Researcher: The binder covers a surface of helix, loops and neighbouring strands on a STAS/SEC14 domain-containing protein from Methylobacterium.

The target sequence is: MTLSLQPVRIRTESSDEEGRLVLAEGILVAILVRLSSDHGAEAGCWFLEVGFGRLGSPRPAPFLDLAEALTWIAAQDVPSTG

The starting binder, an antibody Fv, is: VH: QVQLQESGPGLVKPSETLSLTCTVSGFSVSGSPWHWVRQAPGKGLEWLGVIYKNGTTKYNTPFTSRLTISVDTSKNQFSLKLSSVTAADTAVYYCARTDDNALDHWGQGTLVTVSS VL: EIVLTQSPDFQSVTPKEKVTITCRASQSVVEFLHWYQQKPDQSPKLLIKHGTTLESGIPSRFSGSGSGTDFTLTINSLEAEDAATYYCQQSFLYPRTFGQGTKLEIK

In silico complex, binder last:
């Protein structure tokens, strides 16, 4: 399975935040958001804002970095779903 | 303006604990993950471990039983303890920061020699 | 554990020449591959992050390419101060690992 990332800005209720679309062989499987300074000890961590299919529930705790998030996503044997 | 400076004894006896401190200036030690990397004389770079803001540590496999990385927020420092050292632990030790998975700031390095 | 293999181990080069250094990962690291320069008796310095992004303050003669398993560092017109050892490093899996290094010398 080949994962790739696409940078995006994500509009939230409080601010526009840095995000990534996670693609598995061109298929969107997840959306990650970098947590802002308002999140204390979790600031700069990556949160699974949206997960598709198996990734949709339950949501994991925020990831320490982007690579950890992708490693977790890869380990979930991500199905091709919408 | 982020600056990192390693400090500690340059000579450590075999079987004892190697203890180093990295002093951070121009940035809060609470604000980033912090790494230790070493380089034996004439050799390549070897990643030792990292401590994250929430206290989570990750250590390179050979060091999981001997390595402790910790943070002292009151002194704006983080530290390394490597127990039961041998001559194979002789190296230049670097502290480093990452904010985006890459090691973007490095200390100047400090040589630690393990010898009787 | 991800093994990074650099090529070549050593290269002697003339100023103004183009230099390429490769880094091959034993499995995909996506974009989580970084390049460092280490001059004699100095600490490493970050050049390229995430395969292709030039770090601020690094001369534009340095560039990076690749993703997945195959990455290249290019110096388009070598200068004398570029004599150094160059390392790739992956940050996709724990433990983080470095390539064995590529030493560049000036003829």
């Amino acid at each position: 399975m080949t994962l790739s990332l696409q940078p995006v800005r994500i509009r939230t209720e409080s601010s526009d935040e840095e995000g990534r679309l996670v693609l598995a062989e061109g298929i969107l499987v997840a959306i990650l958001v970098r947590l802002s300074s308002d999140h204390g000890a979790e600031a700069g961590c990556w949160f699974l804002e949206v997960g598709f299919g198996r990734l949709g529930s339950p949501r994991p705790a925020p990831f320490l970095d982007l690579a950890e998030a992708l490693t977790w996503i890869a380990a979930q044997d991500v199905p091709s779903t919408g | 303006q982020v600056q990192l400076q390693e400090s500690g004894p340059g000579l450590v006896k075999p079987s004892e604990t190697l203890s180093l401190t990295c002093t951070v200036s121009g940035f809060s030690v609470s604000g980033s993950p912090w790494h230790w990397v070493r380089q034996a004389p004439g050799k390549g770079l070897e990643w030792l471990g990292v401590i994250y803001k929430n206290g989570t540590t990750k250590y390179n496999t050979p060091f999981t039983s001997r390595l402790t990385i910790s943070v002292d927020t009151s002194k704006n420092q983080f530290s390394l303890k490597l127990s039961s050292v041998t001559a194979a632990d002789t190296a230049v030790y670097y502290c480093a920061r990452t904010d985006d998975n890459a090691l973007d700031h490095w200390g100047q390095g400090t040589l630690v020699t393990v010898s009787s | 554990e991800i093994v990074l293999t650099q090529s070549p181990d050593f290269q002697s080069v003339t100023p103004k020449e183009k230099v390429t250094i490769t880094c091959r990962a034993s499995q995909s690291v996506v974009e989580f591959l970084h390049w460092y320069q280490q001059k004699p008796d100095q600490s490493p310095k970050l050049l390229i992050k995430h395969g292709t992004t030039l770090e601020s303050g690094i001369p534009s003669r340095f560039s990076g390419s690749g993703s997945g398993t195959d990455f290249t560092l290019t110096i388009n017109s070598l200068e004398a101060e570029d004599a150094a050892t160059y390392y790739c490093q992956q940050s996709f899996l724990y433990p983080r690992t470095f390539g064995q290094g590529t030493k560049l010398e000036i003829k």

Modeller: The structures and binding effects here may be plausible, but all are computed rather than measured. H: and L: mark the binder's heavy and light chains, and target residues have no prefix. Numbering runs sequentially along each chain, not by an antibody scheme. Each trial starts from the best design so far, the parent sequence.

Researcher: The first trial is L:F32W, in CDR-L1. What happens?

Modeller: It is predicted to diminish binding sharply. L:F32 lies against a hydrophobic patch formed by the target's strand residue L5 and helix residues L66, A67 and L70. With tryptophan, the binder cannot be placed reliably, which suggests the larger ring does not fit.

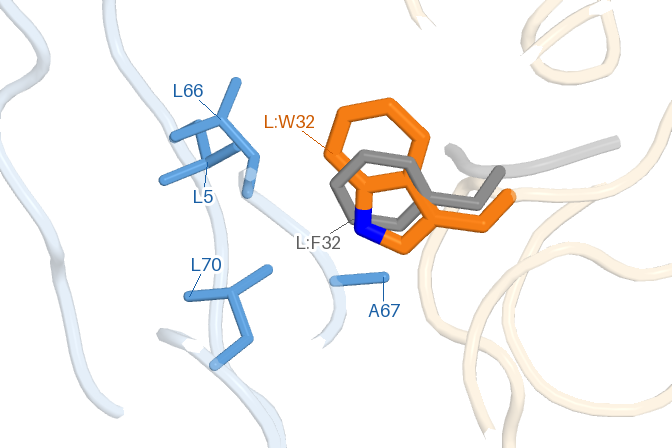
L:F32W beside target L5, L66, A67 and L70, with the old side chain gray, the new one orange and target residues blue. Here and below, any dashes link polar atoms that lie close in one sampled model; the description keeps to bonds found in a majority of the models.

Researcher: What about L:S91L, in CDR-L3?

Modeller: Predicted binding stays about the same, so the parent sequence is kept. Serine only grazes A67, and so does leucine. The added hydrophobic bulk apparently finds nothing more to cover.

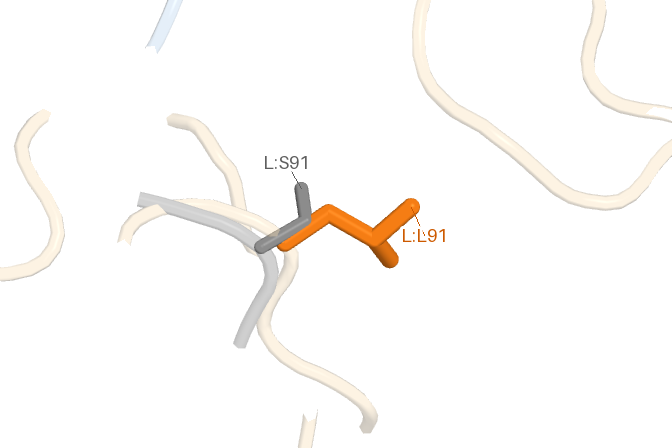
L:S91L, with no target residue near enough to draw.

Researcher: And H:T56K, L:V30L, L:F92I and L:R96Y together?

Modeller: That variant is predicted to bind far worse. In the parent sequence, H:T56 rests on L64, L:V30 on L70, and L:F92 on A67 and L70, while L:R96 forms a salt bridge with D65. No dependable pose emerges afterwards. Removing the charge that pairs with D65 is a plausible cause, but this trial does not isolate it.

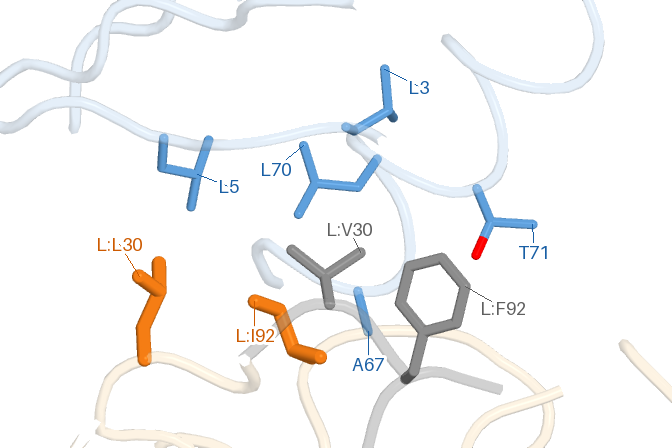
L:F92I and L:V30L with target L3, L5, A67, L70 and T71.

Researcher: How does H:N54F, in CDR-H2, fare?

Modeller: It is expected to hurt binding. The asparagine only brushes L64, and the variant's placement is too uncertain to assign new contacts. So faint a contact explains little, though this loop may accommodate a small polar residue more easily than a ring.

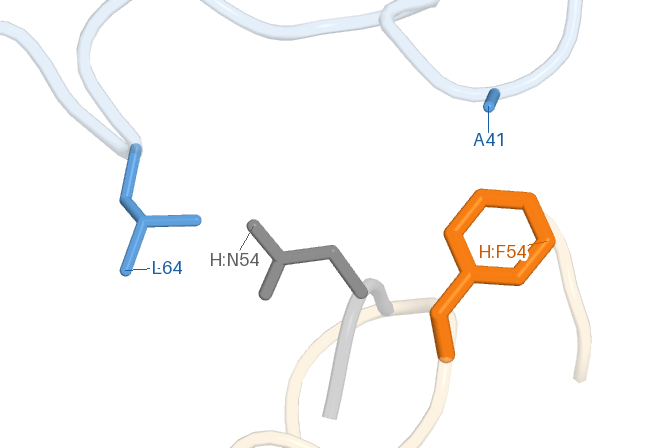
H:N54F with target A41 and L64.

Researcher: What comes of combining H:K53P, L:E31N, L:S91G and L:L93D?

Modeller: The combination is predicted to diminish binding. Beforehand, H:K53 hydrogen-bonds to the backbone of A43 and L:L93 leans on T71, while L:E31 skims L5 and L:S91 skims A67. The new arrangement is unresolved. Proline cannot donate that hydrogen bond, and aspartate puts charge where a hydrophobic side chain sits, but the blame cannot be divided.

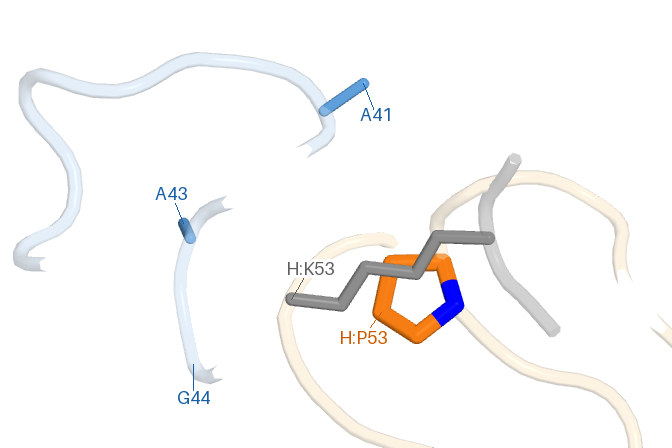
H:K53P with target A41, A43 and G44.

Researcher: Suppose the heavy chain takes H:K53M, H:T56F, H:K58N and H:D99F.

Modeller: Then it is predicted to bind much worse, with no trustworthy pose. These mutations alter the H:K53 bond to A43, the H:T56 contact with L64, the glancing approach of H:K58 to E68, and the salt bridge from H:D99 in CDR-H3 to R34. Phenylalanine cannot replace that charge pairing, which may contribute.

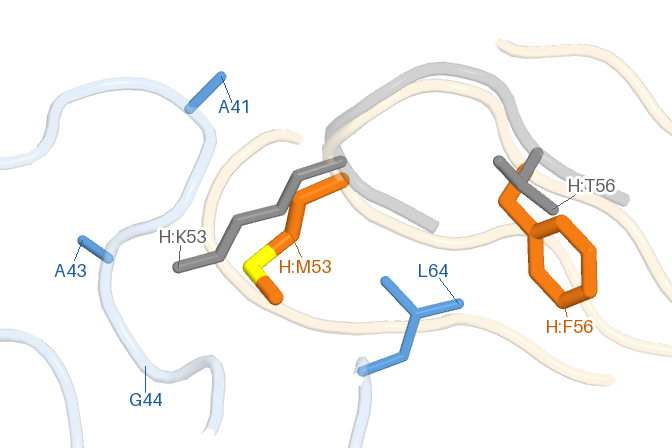
H:K53M and H:T56F with target A41, A43, G44 and L64.

Researcher: What does H:T56F do alone?

Modeller: It is expected to hurt binding, though less than the whole group does. This CDR-H2 threonine sits against L64, and with phenylalanine the binding geometry becomes uncertain. A ring can suit a leucine chemically, so the trouble may be space.

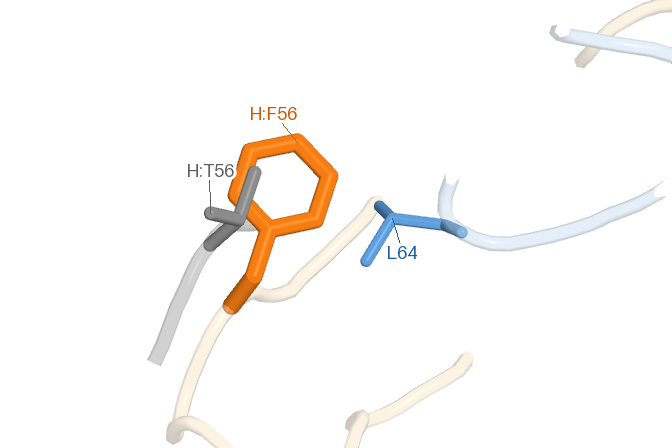
H:T56F with target L64.

Researcher: Back in CDR-L1, what about L:F32I?

Modeller: It leaves predicted binding essentially unchanged and is not carried forward. Isoleucine keeps L66 and L70 but gives up L5 and A67, while nearby L:V30 picks up target L3 and S4. Those gains may offset the losses, so an aromatic ring does not seem essential here.

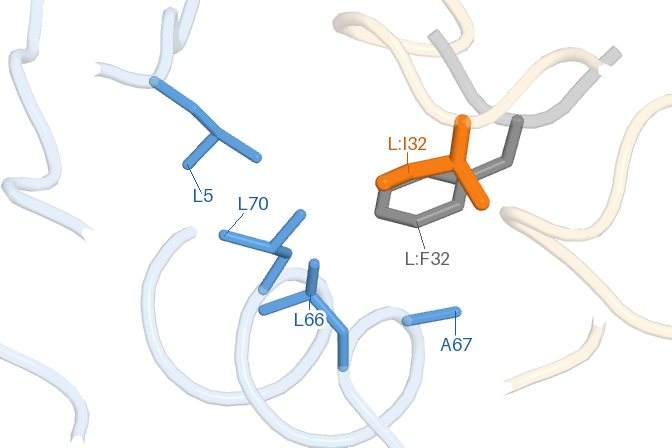
L:F32I with target L5, L66, A67 and L70.

Researcher: The next trial has H:N54S, H:D99E, H:N101Y and L:F92Y.

Modeller: Together they are predicted to diminish binding greatly. In the parent sequence, H:N54 grazes L64, H:D99 pairs with R34, H:N101 lies against D65, and L:F92 covers A67 and L70. The variant has no reliable placement. Glutamate keeps the charge, but every replacement except serine is larger, so crowding is one possibility.

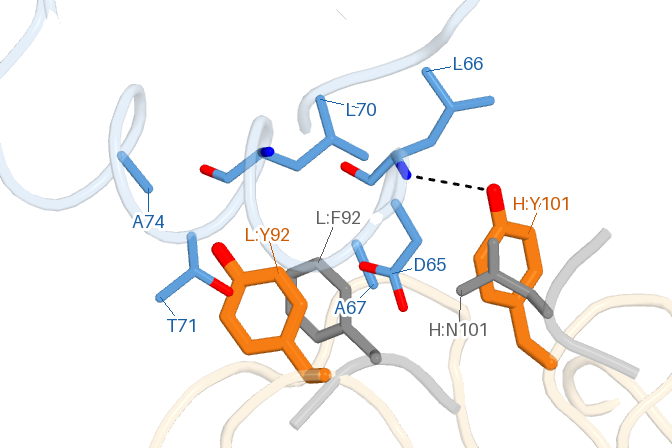
H:N101Y and L:F92Y with target D65, L66, A67, L70, T71 and A74.

Researcher: And H:Y52W, H:N54W, H:D99W and L:F92W?

Modeller: This set is predicted to bind far worse. H:Y52, in CDR-H2, normally rests on L64 and hydrogen-bonds to D65. The set also replaces the asparagine near L64, the acidic partner of R34, and the ring on A67 and L70. Where the tryptophans settle is unclear, but their combined bulk may keep the surfaces from meeting.

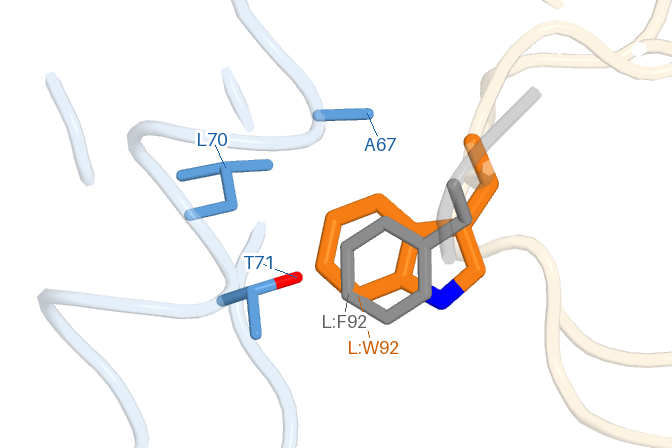
L:F92W with target A67, L70 and T71.

Researcher: How about H:Y52R, L:F32M, L:F92E and L:R96L?

Modeller: They are expected to hurt binding badly, and the starting design remains the parent sequence. D65 loses both the tyrosine that hydrogen-bonds to it and the arginine that pairs with it, while the phenylalanines on the target helix become a flexible methionine and a charged glutamate. Without a credible new pose, any of these could matter.

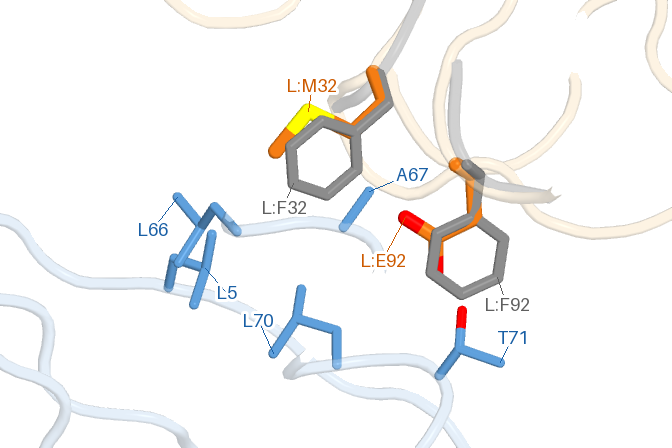
L:F32M and L:F92E laid onto the earlier design's pose, with target L5, L66, A67, L70 and T71.

Researcher: What follows from H:G31L, H:K53P, H:N101Q and L:F92N?

Modeller: They are predicted to boost binding greatly, and all four enter the parent sequence. In CDR-H1, H:L31 reaches S37, where glycine has no lasting contact. H:P53 trades the lysine's bond to A43 for packing against A41. H:Q101 stays against D65 and adds hydrogen bonds to the backbone of L66 and A67. Its extra methylene plausibly lets the amide reach the start of the helix, where backbone NH groups often lack partners.

There are losses too. L:N92 merely brushes A67, the H:Y52 bond to D65 disappears, and so does the packing of H:T56 on L64 and L:V30 on L70. No single mutation can take the credit, and H:K53P also appears in an earlier, unfavorable combination.

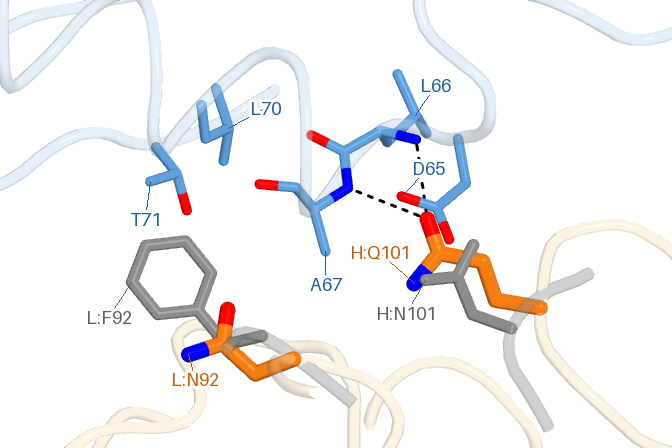
H:N101Q and L:F92N with target D65, L66, A67, L70 and T71.

Researcher: On that parent sequence, what does H:T98S do?

Modeller: The variant is predicted to bind far better and becomes the parent sequence. Neither threonine nor serine at this CDR-H3 position touches the target consistently, so contacts do not explain the gain. Losing a methyl group might help the loop position H:D99 and H:Q101, but that is conjecture.

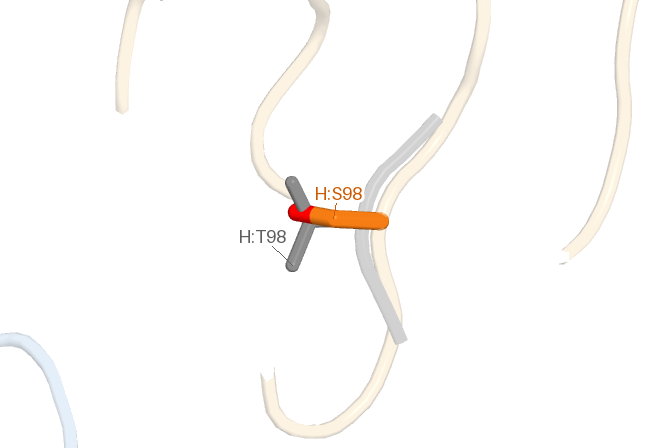
H:T98S, with no target residue near enough to draw.

Researcher: And H:L31I?

Modeller: It is expected to make little difference to binding, so leucine stays. Isoleucine keeps S37 and also reaches A43. Either hydrophobic side chain seems to suit this target loop, and an added contact need not bring a benefit.

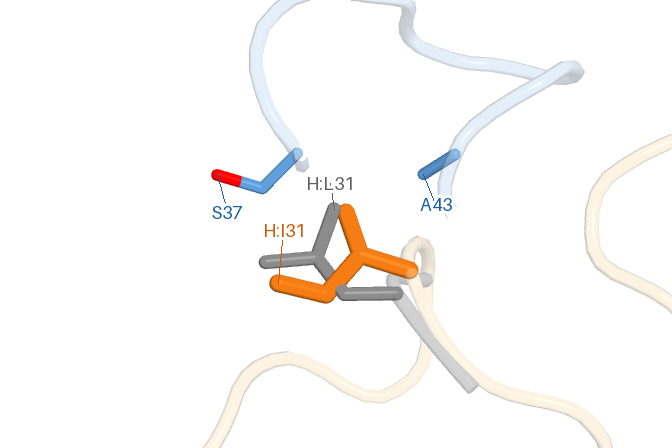
H:L31I with target S37 and A43.

Researcher: What is the outcome for L:F32Y?

Modeller: It is predicted to diminish binding severely. Phenylalanine still covers L5, L66, A67 and L70, whereas the tyrosine variant cannot be positioned with confidence. The hydroxyl may crowd the patch or be costly to bury. Alongside the earlier tryptophan and isoleucine trials, this suggests a nonpolar side chain no larger than phenylalanine.

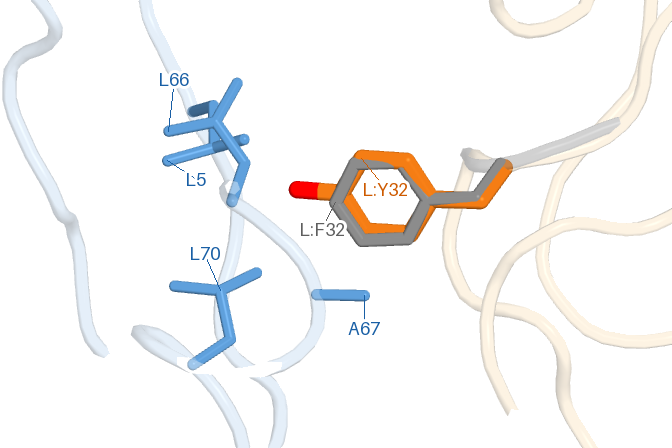
L:F32Y laid onto the earlier design's pose, with target L5, L66, A67 and L70.

Researcher: How does H:Y52S compare with the parent sequence?

Modeller: It is predicted to bind much worse. Tyrosine lies against L64, which serine scarcely reaches. The hydrogen bond to D65 is already absent from this parent sequence, so the loss probably reflects the ring's packing.

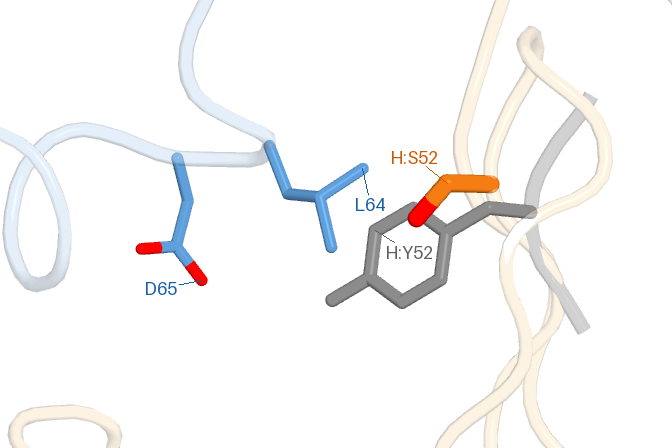
H:Y52S with target L64 and D65.

Researcher: And H:N54T?

Modeller: That mutation is expected to hurt binding and is not kept. In this parent sequence, H:N54 nestles against A41, and their backbones share a hydrogen bond. Threonine only grazes A41 and L64. Asparagine readily adopts turn conformations that most residues disfavor, so loop shape could explain both this result and the one for phenylalanine.

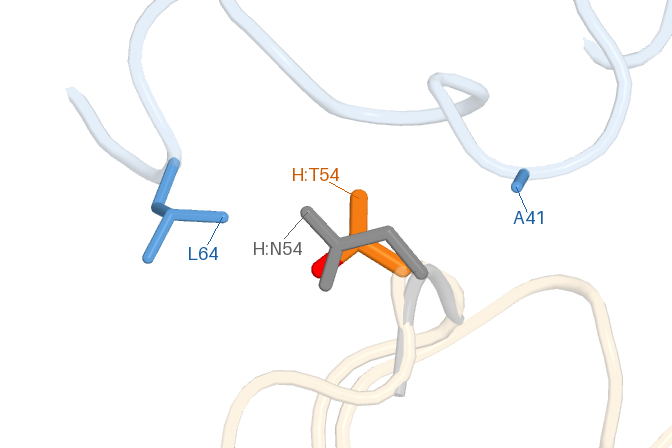
H:N54T with target A41 and L64.

Researcher: Which design is best overall?

Modeller: The one carrying H:G31L, H:K53P, H:T98S, H:N101Q and L:F92N. It is predicted to bind far better than the start, and its interface is modelled with confidence.

Its sequence is: VH: QVQLQESGPGLVKPSETLSLTCTVSGFSVSLSPWHWVRQAPGKGLEWLGVIYPNGTTKYNTPFTSRLTISVDTSKNQFSLKLSSVTAADTAVYYCARSDDQALDHWGQGTLVTVSS VL: EIVLTQSPDFQSVTPKEKVTITCRASQSVVEFLHWYQQKPDQSPKLLIKHGTTLESGIPSRFSGSGSGTDFTLTINSLEAEDAATYYCQQSNLYPRTFGQGTKLEIK

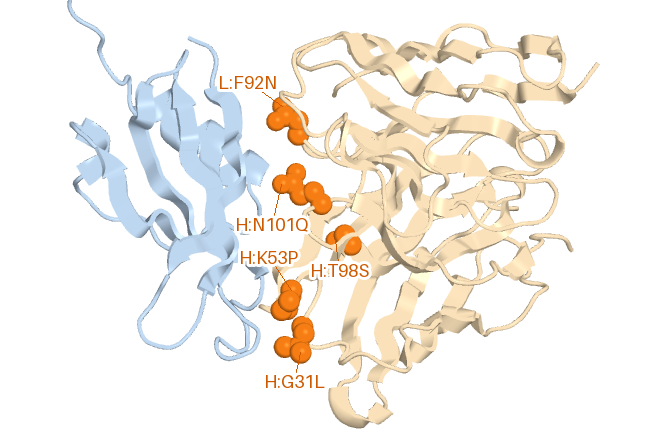
The whole final complex, with the target pale blue, the binder pale orange and side chains that differ from the start as orange spheres.

Researcher: What does this target want from a binder?

Modeller: The predictions favor closely fitted packing at two sites. The patch of L5, L66, A67 and L70 takes a nonpolar residue, L:F32, with isoleucine comparable in the starting design. L64 takes the ring of H:Y52, flanked by the small H:T56, which touches it again in the final model. Nearby, H:N54 is favored against A41. Single mutations support these preferences.

Around that packing, the favored design matches charges: H:D99 with R34, L:R96 with D65, and H:D100 with R20, although H:D100 also lies near the like-charged E18. The amide of H:Q101 meets the helix backbone, hydrophobic H:L31 and H:P53 cover S37 and A41, and L:E31 rests on L5. The individual value of these contacts is less certain. Serine is strongly favored over threonine at H:S98, despite having no steady target contact.

The predictions argue against tryptophan or tyrosine in place of L:F32, shrinking H:Y52 to serine, phenylalanine at H:N54 or H:T56, and threonine at H:N54. They also suggest preserving the salt bridges to R34 and D65, though that evidence comes only from combined mutations.